The target is the plasmid stabilization system protein ParE from Pseudomonadota: MSRFTIGVLPQAEAEIREAFVWYAERSAIAADAFRTEVLSAIDKLADSADMLPADEENLRRYVLRHFPFTVHYELNGLDVIVLAVAHQRRRPGYWHDR

The starting design is an 84-residue minibinder: MASPSERGVEEFDAFFARVNGGDKDPALEAILEEAAVLLAQPRPSEEEFERLVERFRSVPAKGPLRRYVAASLRLLRRRIRRQR

Predicted structure:
Amino acid sequence: MSRFTIGVLPQAEAEIREAFVWYAERSAIAADAFRTEVLSAIDKLADSADMLPADEENLRRYVLRHFPFTVHYELNGLDVIVLAVAHQRRRPGYWHDR
Amino acid sequence: MASPSERGVEEFDAFFARVNGGDKDPALEAILEEAAVLLAQPRPSEEEFERLVERFRSVPAKGPLRRYVAASLRLLRRRIRRQR
């Protein structure tokens, strides 16, 4: 049983989906690795979300190990809410230039 | 017929459906959807944001969905404040 309840906002879902599609159009291996790492990161937050520091706006960041993405989340009591999954070097929506 | 990328997207959507639960409230779902639309804009309208906040305050429901909407509105507020 996990320590925290996980929710994922629609914006974060869309960002994950868009990034996955971008990788899938280029490398099936990279897409599968991205999916695996994102899901594993979310599962890790279910047990360890309080191990990462919050900034002054109560925002916490989990940086993926093998992909240039950061999972932005809030922790309130036992509730983890994933707000965004953003590319570290690109503005949101950069894949719309396709 | 679903392409390989479409099947992968379906797997994500199934995962998100499981973790976000089955909490149902049409008023909260509408506010959450509208907040997501504003969050996708480069410069969200402050006026539209304030109307969403007012609608949110009028909804009596409790539970995980209400917390998700509150989080979406907090994120919107941060983006609008950064525009100043």

The site spans helices and strands of ParE. Binder helix 1 lies against a hydrophobic patch that includes target Ile16, Phe20 and Leu39. Helix 2 meets target Pro10 and Gln11, while helix 4 crosses the strands near target Glu57, Glu74 and Asp79.

Structures and outcomes alike are computed, so each ranking is a prediction rather than an assay result. Each candidate is compared with the parent, the best design so far.

## Candidate 1

The mutation p.Phe15Leu leaves the ranking about the same. Binder Phe15 rests against target Leu39 and Ile42, which leucine only grazes, apparently at little cost here. The parent keeps Phe15.

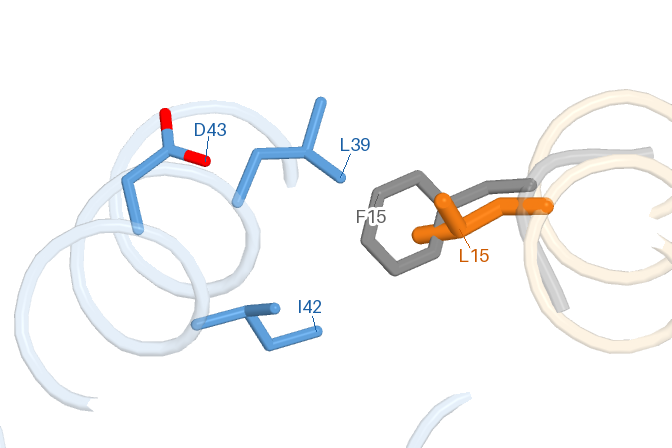
Close-up of p.Phe15Leu, with the old side chain gray, the new one orange, and target Leu39, Ile42 and Asp43 blue. These views use one predicted model apiece and draw its polar contacts as dashes; the description keeps to bonds found in a majority of the models.

## Candidate 2

Together, p.Phe16Met and p.Ala40Met are predicted to weaken binding. In the parent, Phe16 nestles among target Val8, Glu13 and Ile16, while Ala40 hardly reaches target Gln11. The candidate cannot be placed reliably, and neither mutation can be blamed alone.

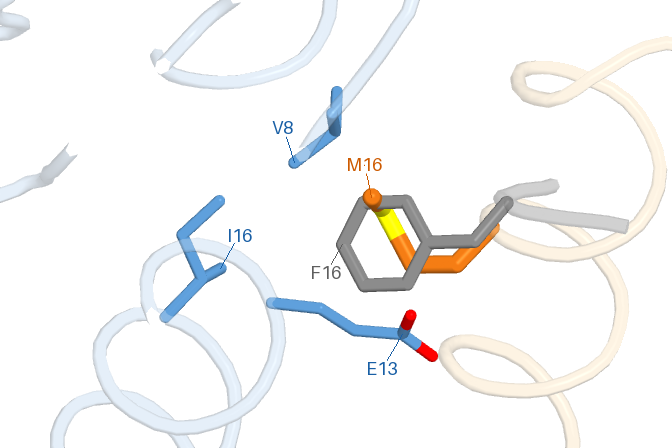
p.Phe16Met beside target Val8, Glu13 and Ile16.

## Candidate 3

With p.Arg67Ser, the design ranks worse. Binder Arg67 forms a salt bridge with target Asp79. The new binding arrangement is uncertain, but a short, neutral serine cannot supply that charge pairing.

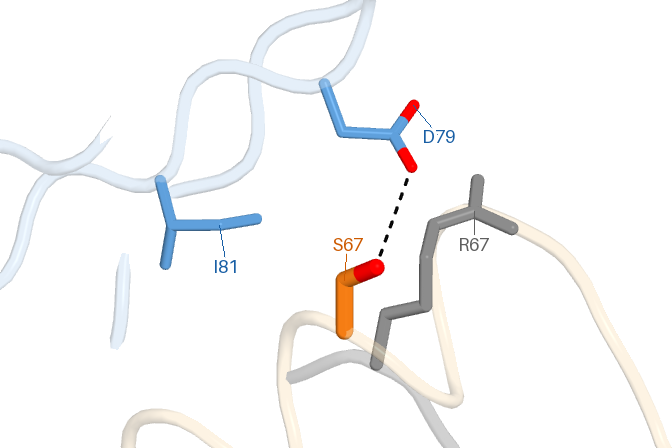
p.Arg67Ser near target Asp79 and Ile81.

## Candidate 4

The mutation p.Arg78Glu is expected to reduce affinity. Binder Arg78 pairs with target Glu57 and Glu74 and hydrogen-bonds to the Glu57 backbone. No dependable pose emerges, though these acids would plausibly repel another glutamate.

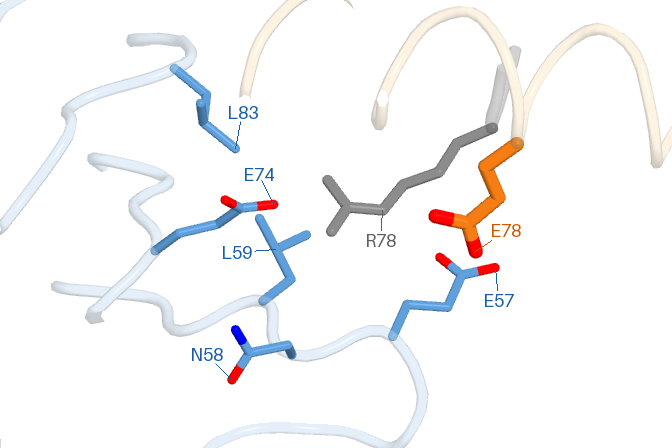
p.Arg78Glu laid onto the parent's pose, near target Glu57, Leu59 and Glu74.

## Candidate 5

Predicted binding is stronger with p.Val9Asn. Binder Val9 simply touches target Arg17, whereas asparagine hydrogen-bonds to it, probably a better match for so polar a neighbor. Binder Phe15 and Arg18 also gain contact with target Asp43, although binder Asn20 loses its hydrogen bond to target Glu13. This candidate becomes the parent.

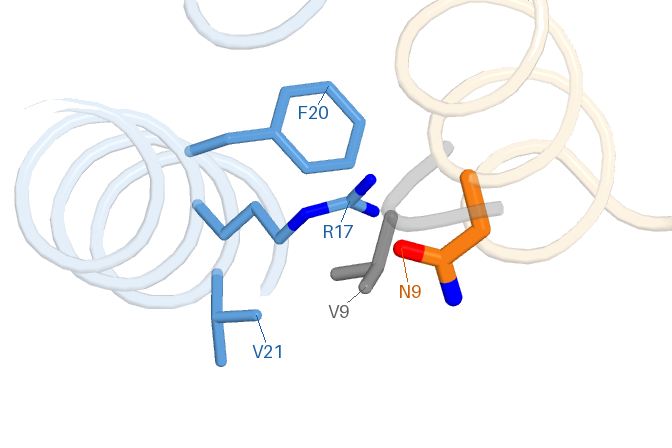
p.Val9Asn with target Arg17, Phe20 and Val21.

## Candidate 6

On the new parent, p.Phe15Leu ranks worse. Leucine contacts target Leu39 and Ile42 but not Asp43, and the binder shifts. The ring reaches Asp43 in this parent and not in the starting design, which may explain why the same mutation now has a cost.

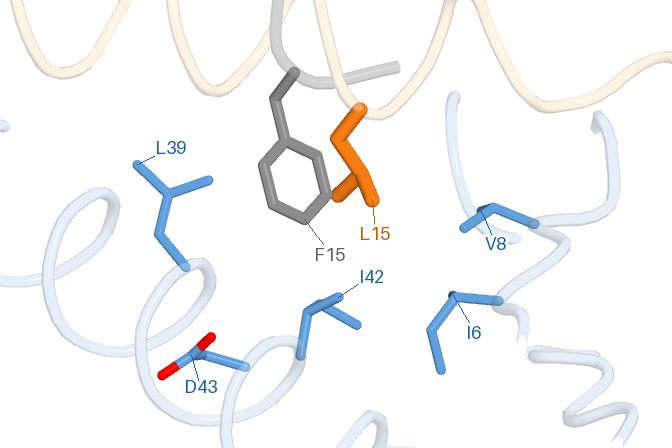
p.Phe15Leu among target Ile6, Val8, Leu39, Ile42 and Asp43.

## Candidate 7

The mutation p.Leu39Ile is predicted to strengthen binding. Binder Leu39 only brushes target Gln11 in the parent, while isoleucine settles against it. Branching closer to the backbone may subtly improve the fit of helix 2. Ile39 is carried forward.

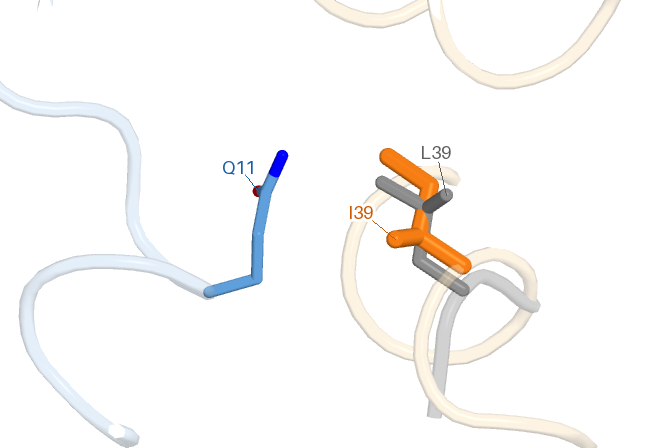
p.Leu39Ile next to target Gln11.

## Candidate 8

With p.Ala71Thr, predicted binding is far weaker. Binder Ala71 sits against target Ile81, where a larger, polar side chain may not fit. This remains an inference, since the candidate has no reliable pose.

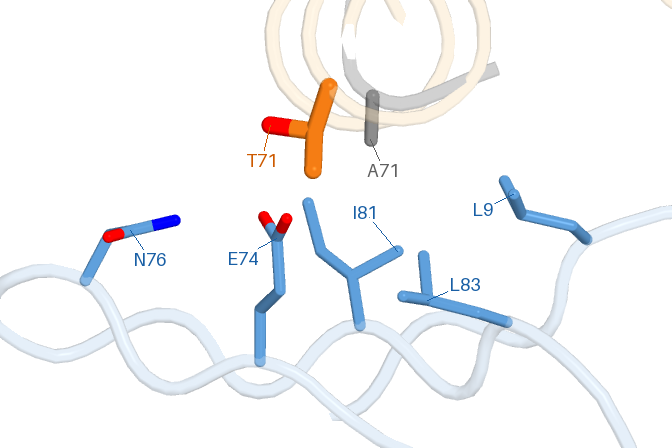
p.Ala71Thr laid onto the parent's pose, near target Leu9, Ile81 and Leu83.

## Candidate 9

The mutation p.Pro64Arg is expected to enhance affinity. Binder Pro64 makes no consistent target contact, whereas the long arginine reaches target Thr5, probably extending the interface along the strands. Binder Ala36 also gains contact with target Gln11. Arg64 joins the parent.

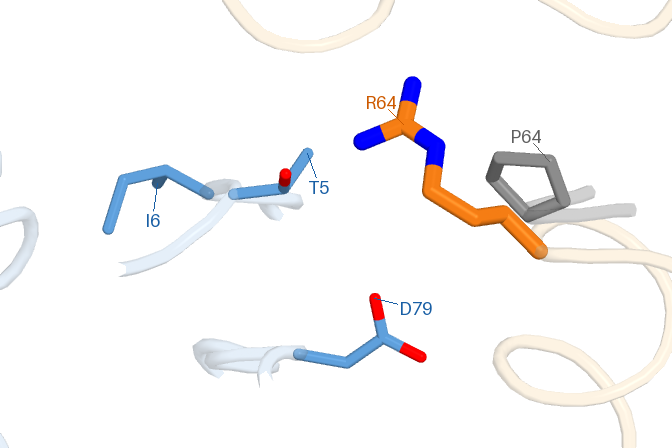
p.Pro64Arg with target Thr5, Ile6 and Asp79.

## Candidate 10

The design ranks worse with p.Leu32Phe. The ring keeps leucine's contact with target Pro10 and adds target Leu9, but binder Asn20, Glu33 and Ala36 lose packing against target Val8, Pro10 and Gln11, respectively. The added bulk may displace its neighbors.

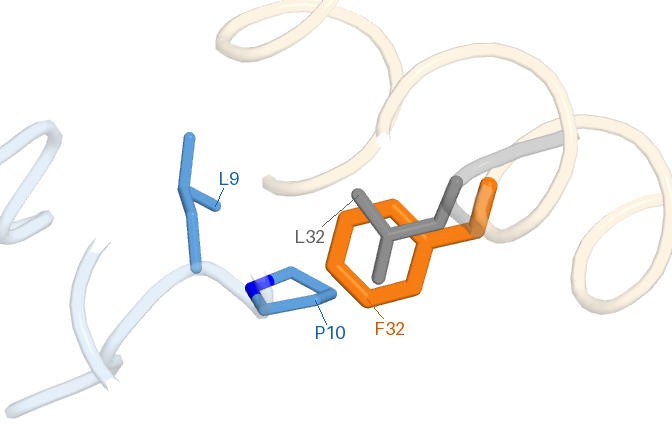
p.Leu32Phe beside target Leu9 and Pro10.

## Candidate 11

Combining p.Glu11Gly and p.Leu32Phe makes predicted binding far weaker. Binder Phe32 behaves as before, so the further drop points to the glycine. It removes binder Glu11's salt bridge with target Arg35 and may also loosen helix 1.

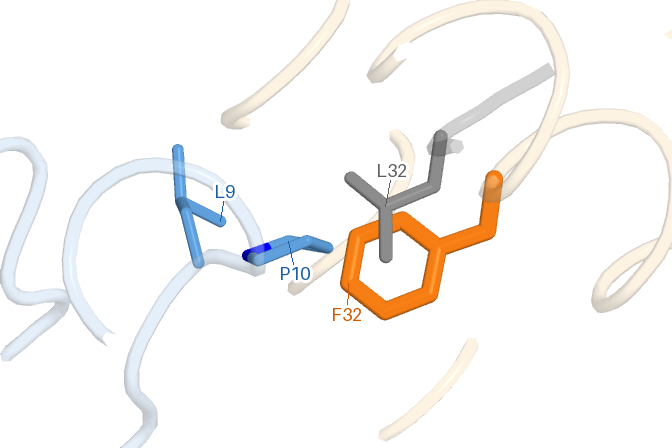
p.Leu32Phe in the double mutant, with target Leu9 and Pro10.

## Candidate 12

The reversion p.Ile39Leu ranks worse. Both side chains contact target Gln11 this time, so that contact does not explain the difference. Binder Val19 and Glu33 lose touch with target Ile6 and Pro10, respectively, suggesting that isoleucine helps seat the wider interface.

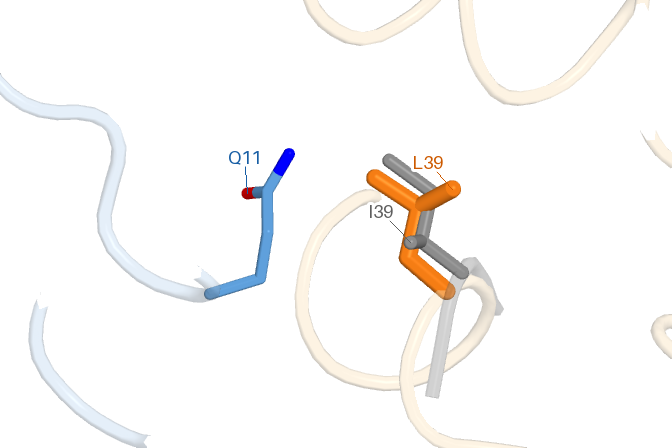
p.Ile39Leu next to target Gln11.

## Candidate 13

The mutation p.Arg18Pro is expected to reduce affinity sharply. Binder Arg18's salt bridge with target Asp43 disappears, as do the contacts of binder Phe15 with Asp43 and binder Asn20 with target Val8. Proline lacks a backbone amide hydrogen and likely distorts helix 1, spreading the damage.

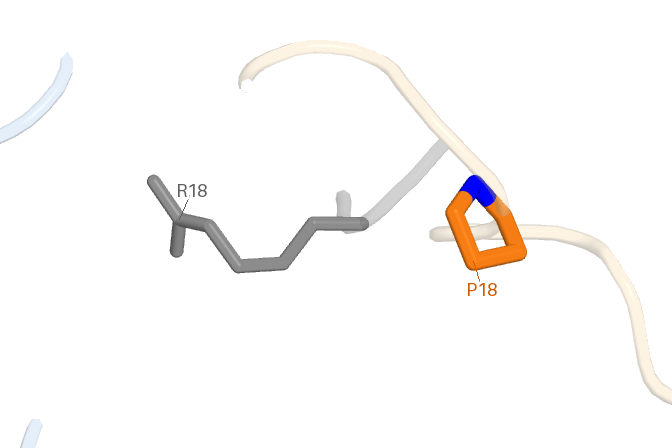
p.Arg18Pro, with the parent laid onto the new pose and no target residue close enough to draw.

## Candidate 14

Predicted binding is weaker with p.Ala36Ser. Binder Ala36 lies against target Pro10 and Gln11, and serine trades the latter contact for a hydrogen bond. That bond may not repay the cost of stripping water from the hydroxyl.

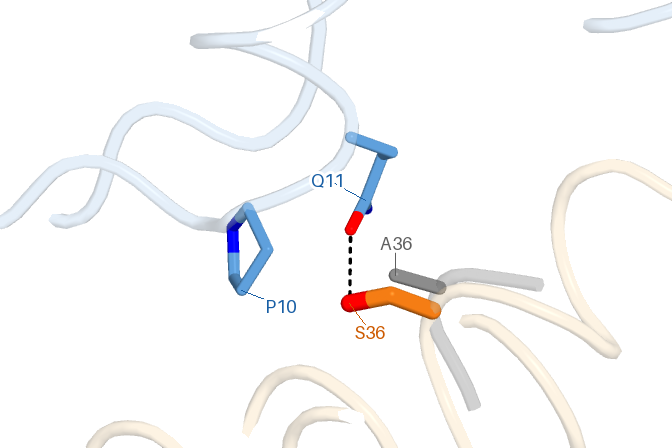
p.Ala36Ser beside target Pro10 and Gln11.

## Candidate 15

With p.Arg18His, the ranking is essentially unchanged, and the parent keeps Arg18. Histidine gives up the salt bridge to target Asp43, so that pairing appears dispensable. This supports backbone distortion as the reason for proline's penalty.

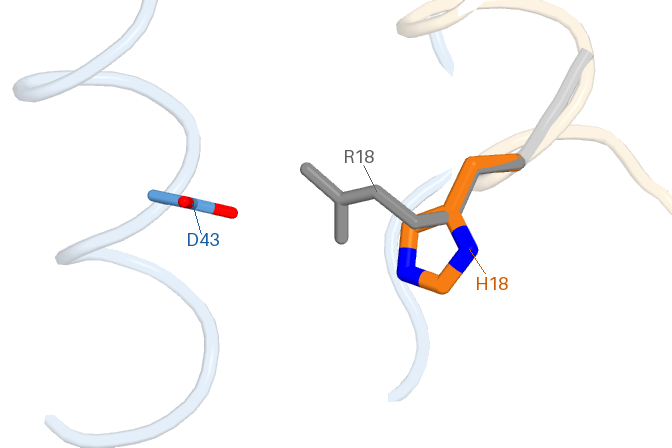
p.Arg18His near target Asp43.

## Candidate 16

The mutation p.Phe16Tyr is predicted to weaken binding. Tyrosine retains the contacts with target Val8 and Glu13 but loses those with Ile16 and Arg17. Its hydroxyl probably keeps the ring from settling into this partly hydrophobic spot.

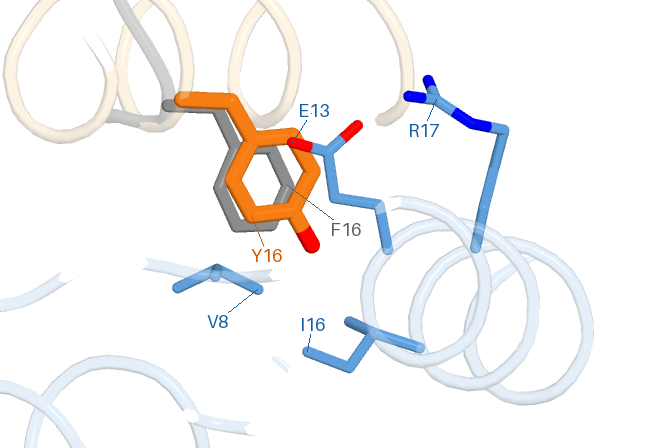
p.Phe16Tyr among target Val8, Glu13, Ile16 and Arg17.

## Candidate 17

The candidate carrying p.Glu11Trp ranks worse. Tryptophan lies against target Arg35 and Leu39 but cannot replace glutamate's salt bridge to Arg35, and binder Phe12 loses contact with target Leu39. Together with the glycine result, this suggests that charge matters here.

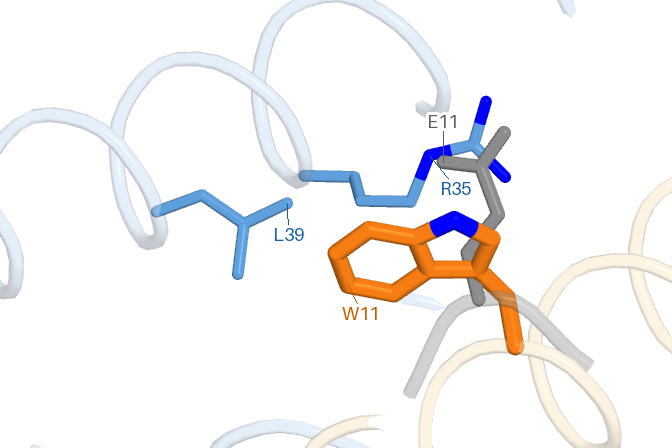
p.Glu11Trp with target Arg35 and Leu39.

## Candidate 18

Predicted binding holds about level with p.Glu33Asp. The shorter aspartate scarcely reaches target Pro10, so glutamate's contact there seems to contribute little. The parent retains Glu33.

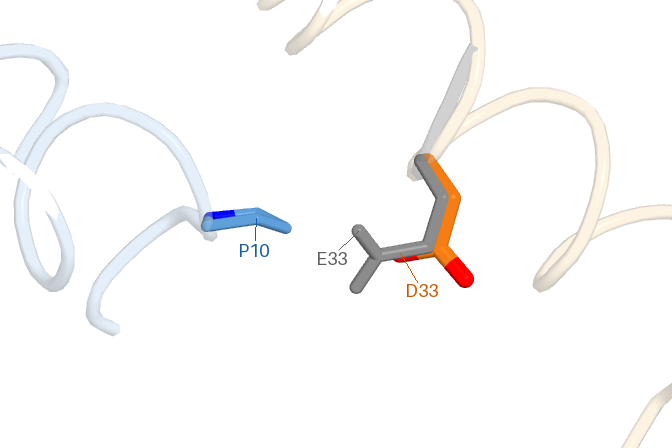
p.Glu33Asp near target Pro10.

## Candidate 19

Together, p.Tyr68Arg and p.Ser72Ala are expected to enhance affinity. Binder Tyr68 contacts target Gly7, Leu9 and Ile81, of which arginine keeps only Gly7. Binder Ala72 rests on target Leu9, which serine only skims, and its methyl may suit that nonpolar surface. Neither mutation is tested alone, so the credit belongs to the pair, and both are kept.

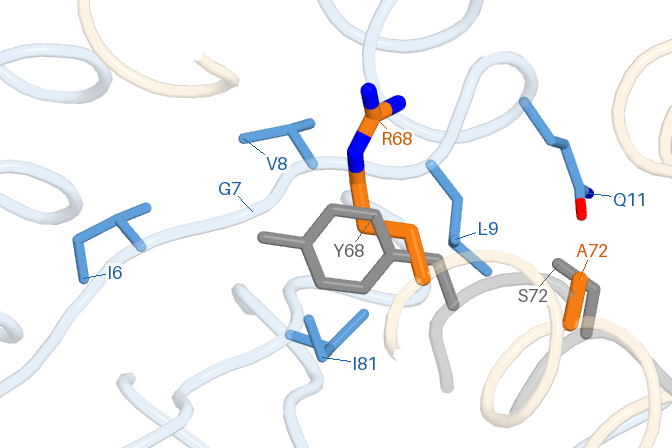
p.Tyr68Arg and p.Ser72Ala with target Gly7, Leu9, Gln11 and Ile81.

## The resulting design

Candidate 19 is the best overall and ranks far better than the start. It carries p.Val9Asn, p.Leu39Ile, p.Pro64Arg, p.Tyr68Arg and p.Ser72Ala, and its interface is predicted with confidence.

Its sequence is: MASPSERGNEEFDAFFARVNGGDKDPALEAILEEAAVLIAQPRPSEEEFERLVERFRSVPAKGRLRRRVAAALRLLRRRIRRQR

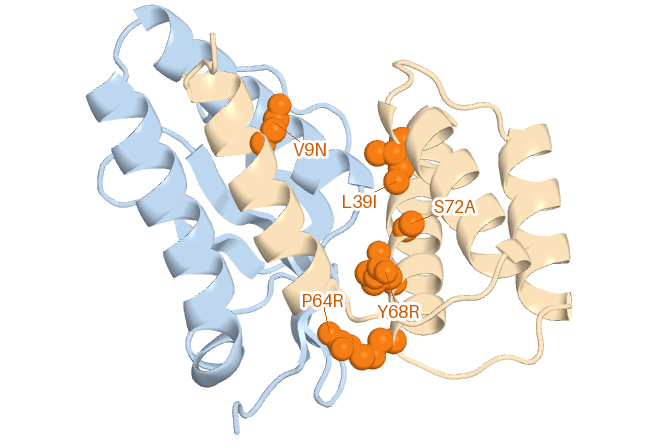
The final complex, with the target pale blue, the binder pale orange and side chains that differ from the start as orange spheres.

On binder helix 1, the predictions favor an aromatic core with polar edges. Phe15, Phe16 and the unmutated Phe12 cover the hydrophobic patch, while Asn9 hydrogen-bonds to target Arg17 and acidic Glu11 pairs with target Arg35. On helix 2, they favor aliphatic Leu32, Ala36 and Ile39 against target Pro10 and Gln11.

On helix 4, they favor arginines at 67 and 78 facing the target's acids, and another at 64 reaching target Thr5. Small Ala71 suits target Ile81, and binder Arg68 and Ala72 are favored as a pair.

The predictions argue against proline within helix 1, removing the charge at binder position 11 or 67, reversing it at 78, adding bulk at 32 or 71, and adding a hydroxyl at 16 or 36. Binder positions 18 and 33 appear more forgiving, accepting histidine and aspartate, respectively.